# Side-chain swaps in a minibinder against nicotinamide-nucleotide amidase

The target is nicotinamide-nucleotide amidase from Pseudomonadota.

Target sequence: MELQQRLSEQVGELLLARQQVLVTAESCTGGGVAAAVTDIAGSSAWFDRAFVTYSNEAKQEMIGVRAETLAEHGAVSEPVVIEMAQGALAHSNGTIAVSISGIAGPGGGSEEKPVGMVCFAWADKQGWQQVETQFFAGDRQTVRQLAVQHALAGVANHLSVS

Starting binder sequence: EELTAEEVLELMQEVAESDDEDMMEQMAELNEAFIEAMLESRLSRREKRRIERAYRRIMLKFQRKVRRRERRERRRRRRRQ

In silico complex, binder last:
Amino acid sequence: MELQQRLSEQVGELLLARQQVLVTAESCTGGGVAAAVTDIAGSSAWFDRAFVTYSNEAKQEMIGVRAETLAEHGAVSEPVVIEMAQGALAHSNGTIAVSISGIAGPGGGSEEKPVGMVCFAWADKQGWQQVETQFFAGDRQTVRQLAVQHALAGVANHLSVS
Amino acid sequence: EELTAEEVLELMQEVAESDDEDMMEQMAELNEAFIEAMLESRLSRREKRRIERAYRRIMLKFQRKVRRRERRERRRRRRRQ
């Protein structure tokens, strides 16, 4: 069984059991998390919407990421993904958010932020917030795919223990 | 073959230190295995955070190595022109 499909099914079951609704804020994944979860029949009961905030302007206009945060830390940073997740919650009917911003490549990397670096944040309306920086190997498609899987795994892991 | 997250990390460390021509493909497969192993683990939150920190260190080292290798290949291509 494909890991992404398994993760999407598990996330949906956990969200329903906990009466939670997922919202996403995606940059480098381009809507891949939304595509994965909407592959599951009945996902409208536990998935609200995706904000595909591919540009810095979109992050600001759609979900209120602050211009100062983008200027100081760059779009691929923990402070920015924290604001993306909080903004997704504030601008939606979701009760749990995941946000993703990263460098899928082949270009755009630097010594400090190499290709394969992806930042994540998760948040809910009860005070949970988690932020992570991951470093994935592979080409552009592989990095994006791993990012989708990791975003969903973070939701499933949280709901399984809480 | 059900590897624990720590066993997957050990393999990732070995690949990160190798110069195998397929090290990117090997590491990509290990990344997926790591995600699965962490999802299926019964580790505490504290243990998961420790393992995640080790993972980040290994992957940052690996990506820096890959970047150096790519720079060398670009210089070689330019010299052929």

All structures here are computed models of the complex, and all binding outcomes are predictions drawn from them rather than measurements.

## 1. Positions 27 and 35

This variant changes binder helix 2: M to I at position 27 and I to T at position 35. M27 rests on target A137, and I35 against target L146, Q149 and H150.

Predicted affinity falls sharply. The model cannot place the binder reliably, so the new contacts are unknown. A small, polar threonine may cover target L146 poorly, but either swap could be responsible.

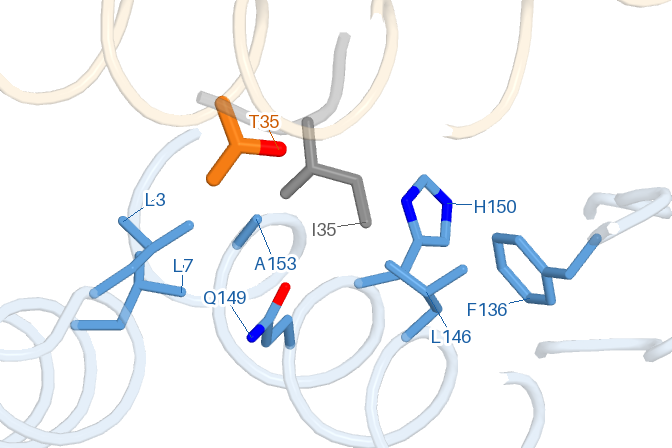
I to T at position 35, with the old side chain gray, the new one orange and target residues, including L146, Q149 and H150, blue. Here and below, any dashes link polar atoms that lie close in one sampled model; only those that persist from model to model count as bonds in the text.

## 2. Positions 56 and 60

On helix 3, the swaps are R to A at position 56 and L to I at position 60. R56 touches target T133, and L60 touches target F135.

The pair is computed to be unfavorable, and no dependable binding geometry emerges. Shortening one side chain and moving the branch of the other may loosen the fit along this target strand.

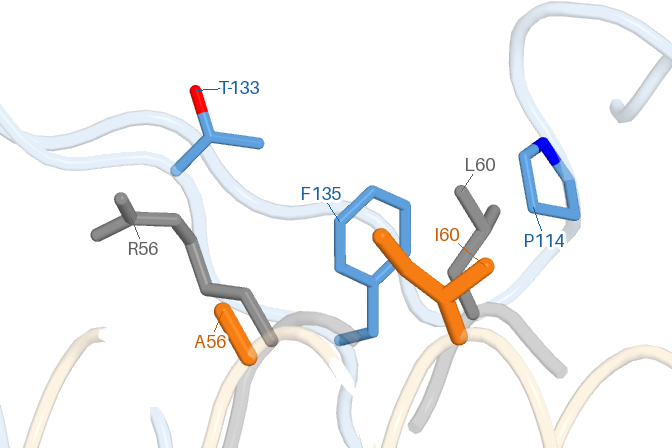
R to A at position 56 and L to I at position 60, with target P114, T133 and F135.

## 3. Positions 24 and 32

Helix 2 receives M to W at position 24 and E to Q at position 32. M24 lies against target G138, while E32 hydrogen-bonds to target Q149.

These swaps are expected to hurt. W24 reaches target P114, F135, F136 and A137, and Q32 keeps the hydrogen bond while touching target L146. However, the binder shifts: despite some gains elsewhere, its M27, N31 and Y55 lose their packing against target A137, L146 and Q134, respectively. Making room for tryptophan may cost more than its contacts return.

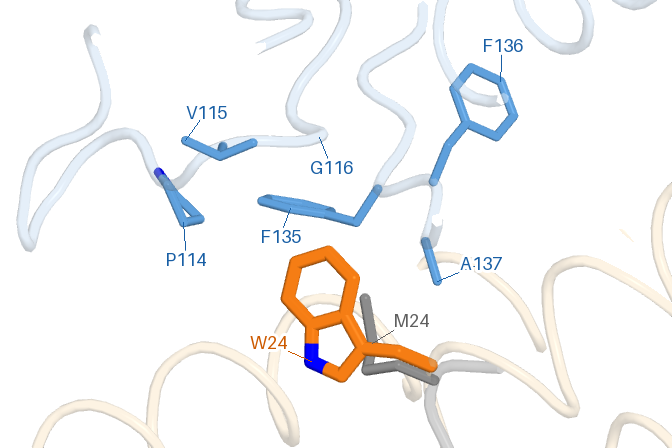
M to W at position 24 near target P114 and F135 to A137, with the old binder overlaid on the new pose.

## 4. Positions 36 and 62

Here E to R at position 36 accompanies F to D at position 62. E36, on helix 2, touches target L3 and forms a salt bridge with target R6. F62, on helix 3, grazes target A137.

The variant is predicted to be strongly deleterious and has no reliable placement. Arginine could repel target R6, and aspartate could put a charge where a nonpolar group is needed, but the effects cannot be separated here.

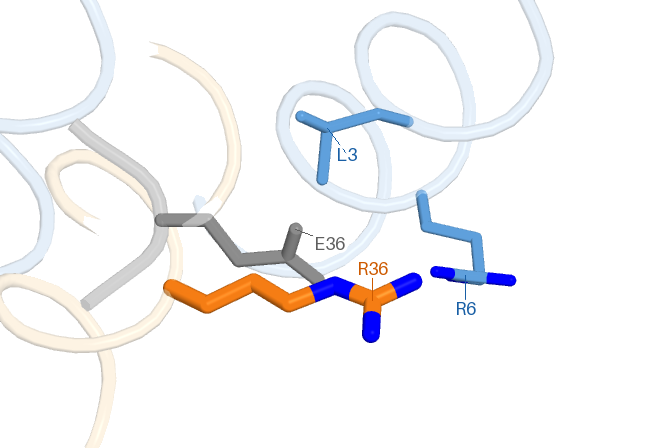
E to R at position 36, with target L3 and R6.

## 5. Position 22

The swap is D to N at position 22, a loop site without lasting target contact.

It is predicted to be neutral. N22 also stays free of the target, although binder E32 gains packing against target Q149. This loop charge probably contributes little.

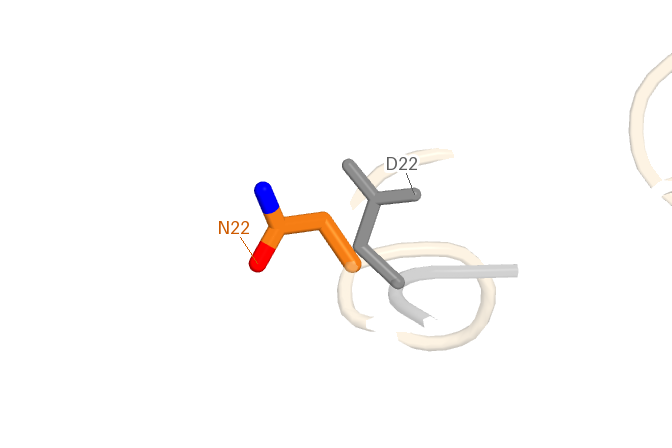
D to N at position 22, with no target residue close enough to draw.

## 6. Positions 40 and 64

This variant combines E to L at position 40 with R to N at position 64. E40, on helix 2, forms a salt bridge with target R6; R64, on helix 3, has no stable target partner.

Predicted affinity falls, so the starting binder remains the parent sequence. Neither new residue engages the target. Binder L39 gains target Q10, but binder E32 loses its hydrogen bond to target Q149, and binder Q63 leaves target P114. The missing salt bridge is a plausible cause, though it is not tested alone.

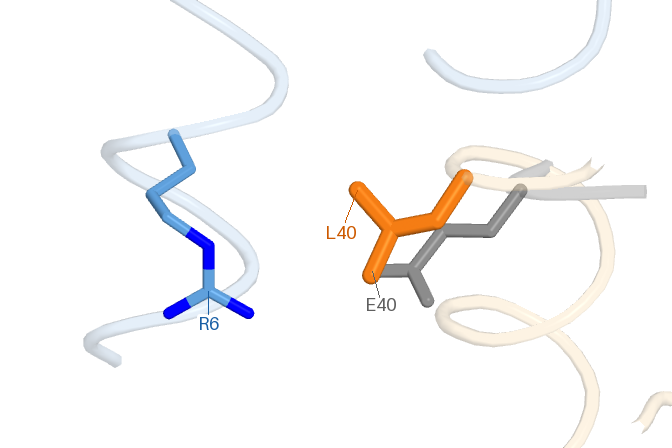
E to L at position 40, beside target R6.

## 7. Positions 42 and 51

The swaps are R to N at position 42, in a loop, and I to A at position 51, on helix 3. Neither original residue holds a contact with the target.

Predicted affinity rises greatly, and this variant becomes the parent sequence. N42 and A51 also remain off the interface. Elsewhere, binder N31 gains a hydrogen bond to the backbone of target A137, and binder E32 settles against target L3 and L146. The swaps may alter how the helices sit together, but their own contacts do not explain the gain, and neither can be credited alone.

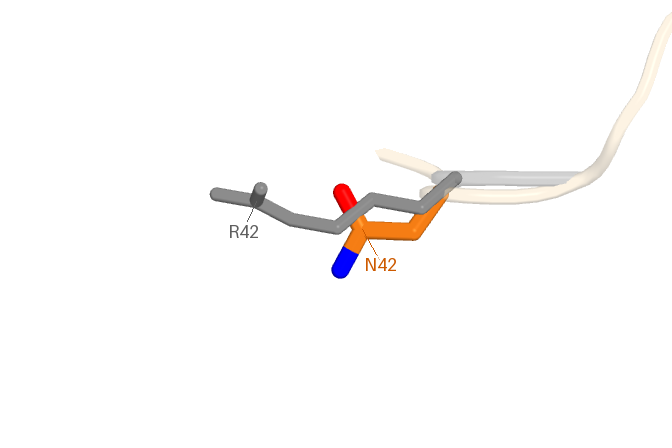
R to N at position 42, with no target residue within drawing range.

## 8. Position 63

Helix 3 receives Q to F at position 63, where glutamine touches P114 in a target loop.

The swap is computed to be favorable and joins the parent sequence. F63 keeps target P114 and adds G116 and F135, although binder R67 loses a salt bridge to target E111. Proline, glycine and phenylalanine offer a largely nonpolar surface, which probably suits an aromatic ring better than an amide.

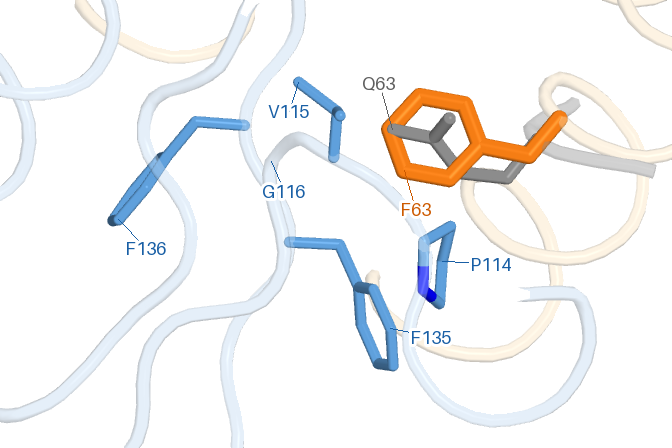
Q to F at position 63, with target residues including P114, G116 and F135.

## 9. Position 39

The swap is L to V at position 39, on helix 2, where leucine meets target L7.

Predicted affinity holds about level, and leucine stays. V39 touches target L7 and A153, so a smaller hydrophobic side chain seems sufficient between these target helices.

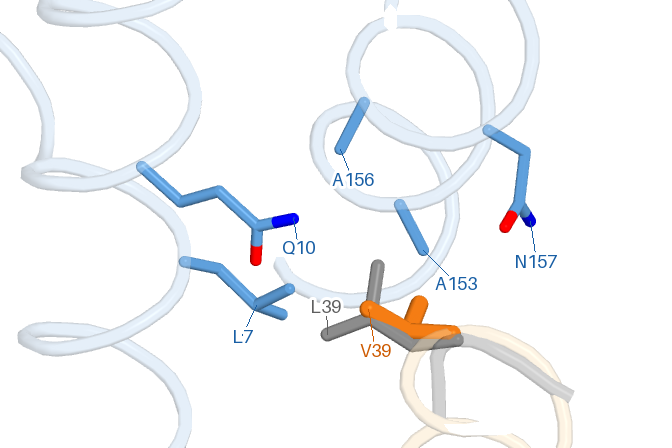
L to V at position 39, with target residues including L7, Q10 and A153.

## 10. Position 52

This variant carries E to N at position 52, on helix 3. E52 hydrogen-bonds to target Q134 but sits near the negative charge of target E132.

The swap is expected neither to help nor to hurt. N52 only brushes those residues, so relief from repulsion may offset the lost hydrogen bond.

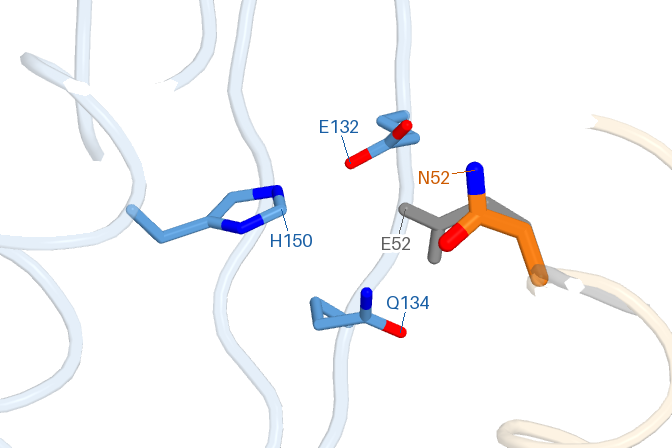
E to N at position 52, with target E132, Q134 and H150.

## 11. Positions 36 and 62

Here the swaps are E to D at position 36 and F to L at position 62. E36 touches target L3 and pairs with target R6, while F62 skims target A137.

Together they are predicted to be neutral. D36 keeps the salt bridge but loses target L3, and L62 rests on target A137. Binder E32, I35 and M38 gain contacts with target R6, L7 and N157, respectively, while binder M27, A28 and N31 lose packing around target F136 and A137. These changes may roughly cancel.

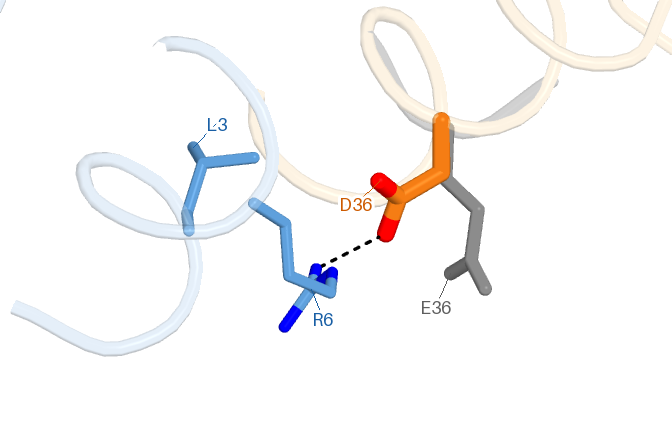
E to D at position 36 near target L3 and R6, with the old binder overlaid on the new pose.

## 12. Positions 32 and 55

This variant pairs E to A at position 32 with Y to Q at position 55. E32 touches target L146 and hydrogen-bonds to target Q149. Y55, on helix 3, lies against target Q134 and hydrogen-bonds to the backbone of target F135.

Predicted affinity changes little. A32 scarcely reaches the target, Q55 hydrogen-bonds to target Q134, and binder L39 gains target Q10. The new interactions may compensate, or the old ones may be worth little, since polar groups can also bond to water.

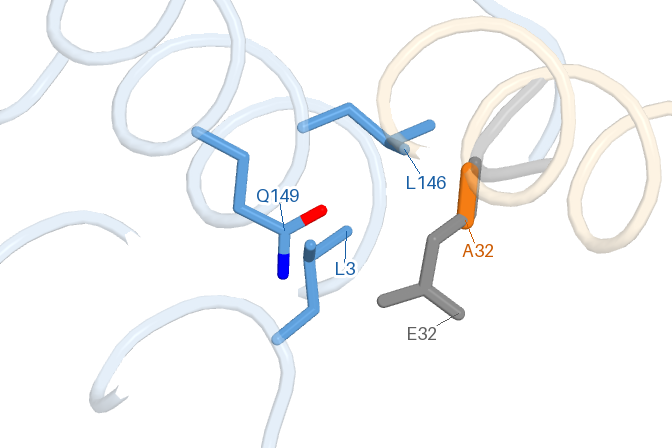
E to A at position 32, with target L3, L146 and Q149.

## 13. Positions 39 and 59

The swaps are L to F at position 39 and M to F at position 59. L39 contacts target L7; M59, on helix 3, covers target F135 and F136.

The computed effect is neutral. F39 adds target Q10 and A156, and F59 adds target A137. Binder I35, F62 and R67 also gain interactions, but binder L60 and F63 lose target F135, and binder N31 loses target L146. The larger rings seem to redistribute packing without improving it.

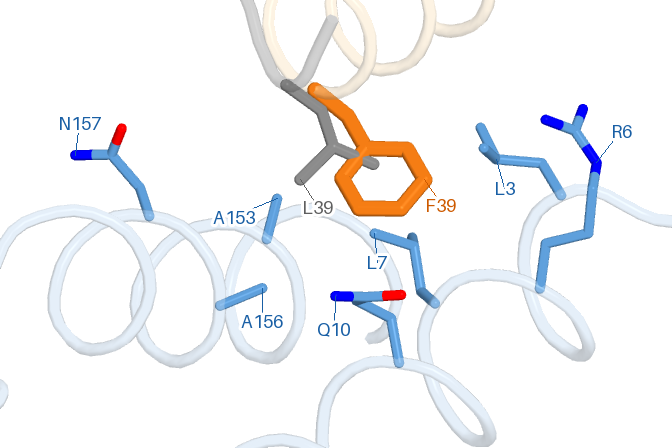
L to F at position 39, with target residues including L7, Q10 and A156.

## 14. Position 23

Helix 2 receives M to S at position 23, a site with no persistent target contact.

Predicted affinity stays much the same. S23 makes no lasting contact either, which probably explains the tolerance.

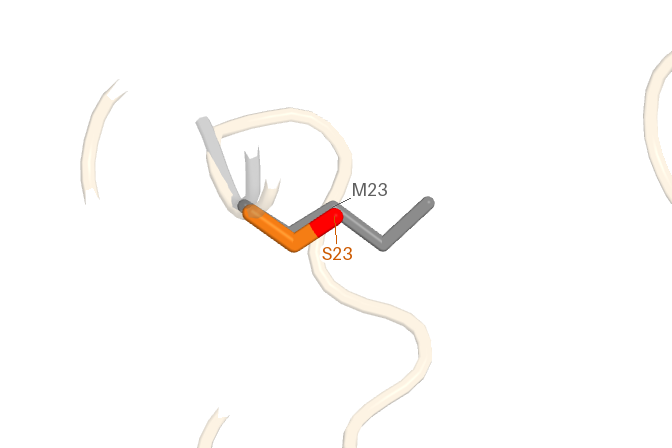
M to S at position 23, with no target residue near enough to show.

## 15. Positions 36 and 39

This variant combines E to R at position 36 with L to M at position 39. E36 touches target L3 and pairs with target R6, and L39 meets target L7.

The combination is predicted to be neutral. R36 still touches target L3 and, although close to the positive target R6, forms a salt bridge with target E2. M39 contacts target R6 and L7. The alternative charge partner may make arginine tolerable. This casts suspicion on binder D62 in variant 4, though the parent sequence and accompanying swap both differ.

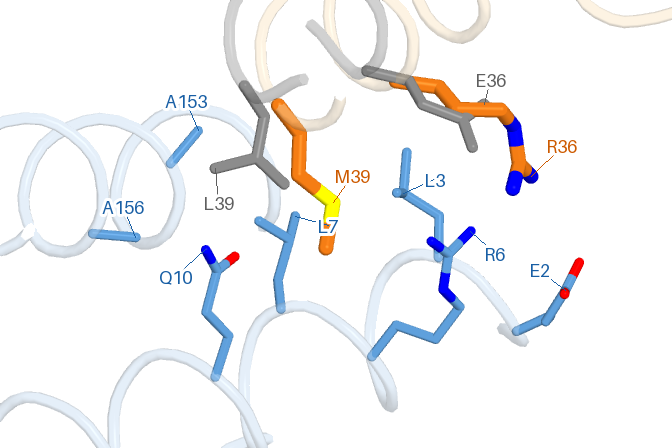
L to M at position 39 and E to R at position 36, with target residues including E2, L3, R6 and L7.

## What the predictions favor

The best design is variant 8, with predicted affinity far above that of the starting binder. It carries R to N at position 42, I to A at position 51 and Q to F at position 63.

Final binder sequence: EELTAEEVLELMQEVAESDDEDMMEQMAELNEAFIEAMLESNLSRREKRRAERAYRRIMLKFFRKVRRRERRERRRRRRRQ

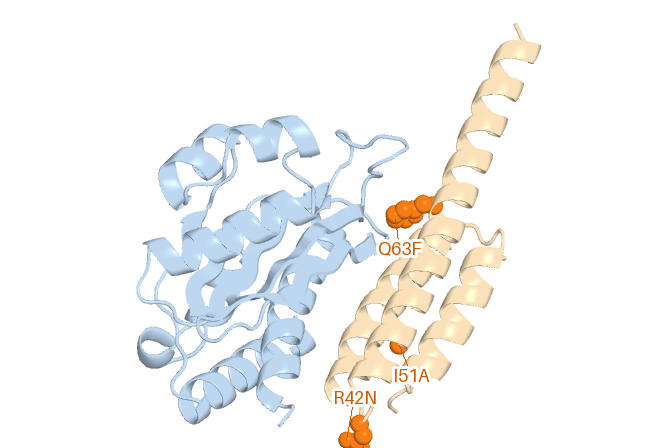
The final complex, with the target pale blue, the binder pale orange and side chains that differ from the start as orange spheres.

The predictions favor nonpolar coverage of target P114 and F135 to G138, supplied by binder M24, M27, A28, M59, L60 and F63. The aromatic ring at position 63 is the only gain traced to a single swap. Binder N31 adds a hydrogen bond to the target backbone, and binder N42 and A51 are favored as a pair, apparently indirectly.

Against the target helices, the models favor keeping binder I35, a hydrophobic residue of flexible size at position 39, and an acid at position 40 facing target R6, although the evidence for 35 and 40 comes from paired swaps. Position 36 accepts either charge when a partner is available, and positions 32, 52 and 55 tolerate some change.

The unfavorable pairs suggest avoiding tryptophan at 24, a polar residue at 35, loss of the acid at 40, aspartate at 62, and shortened or reshaped side chains at 27, 56 and 60.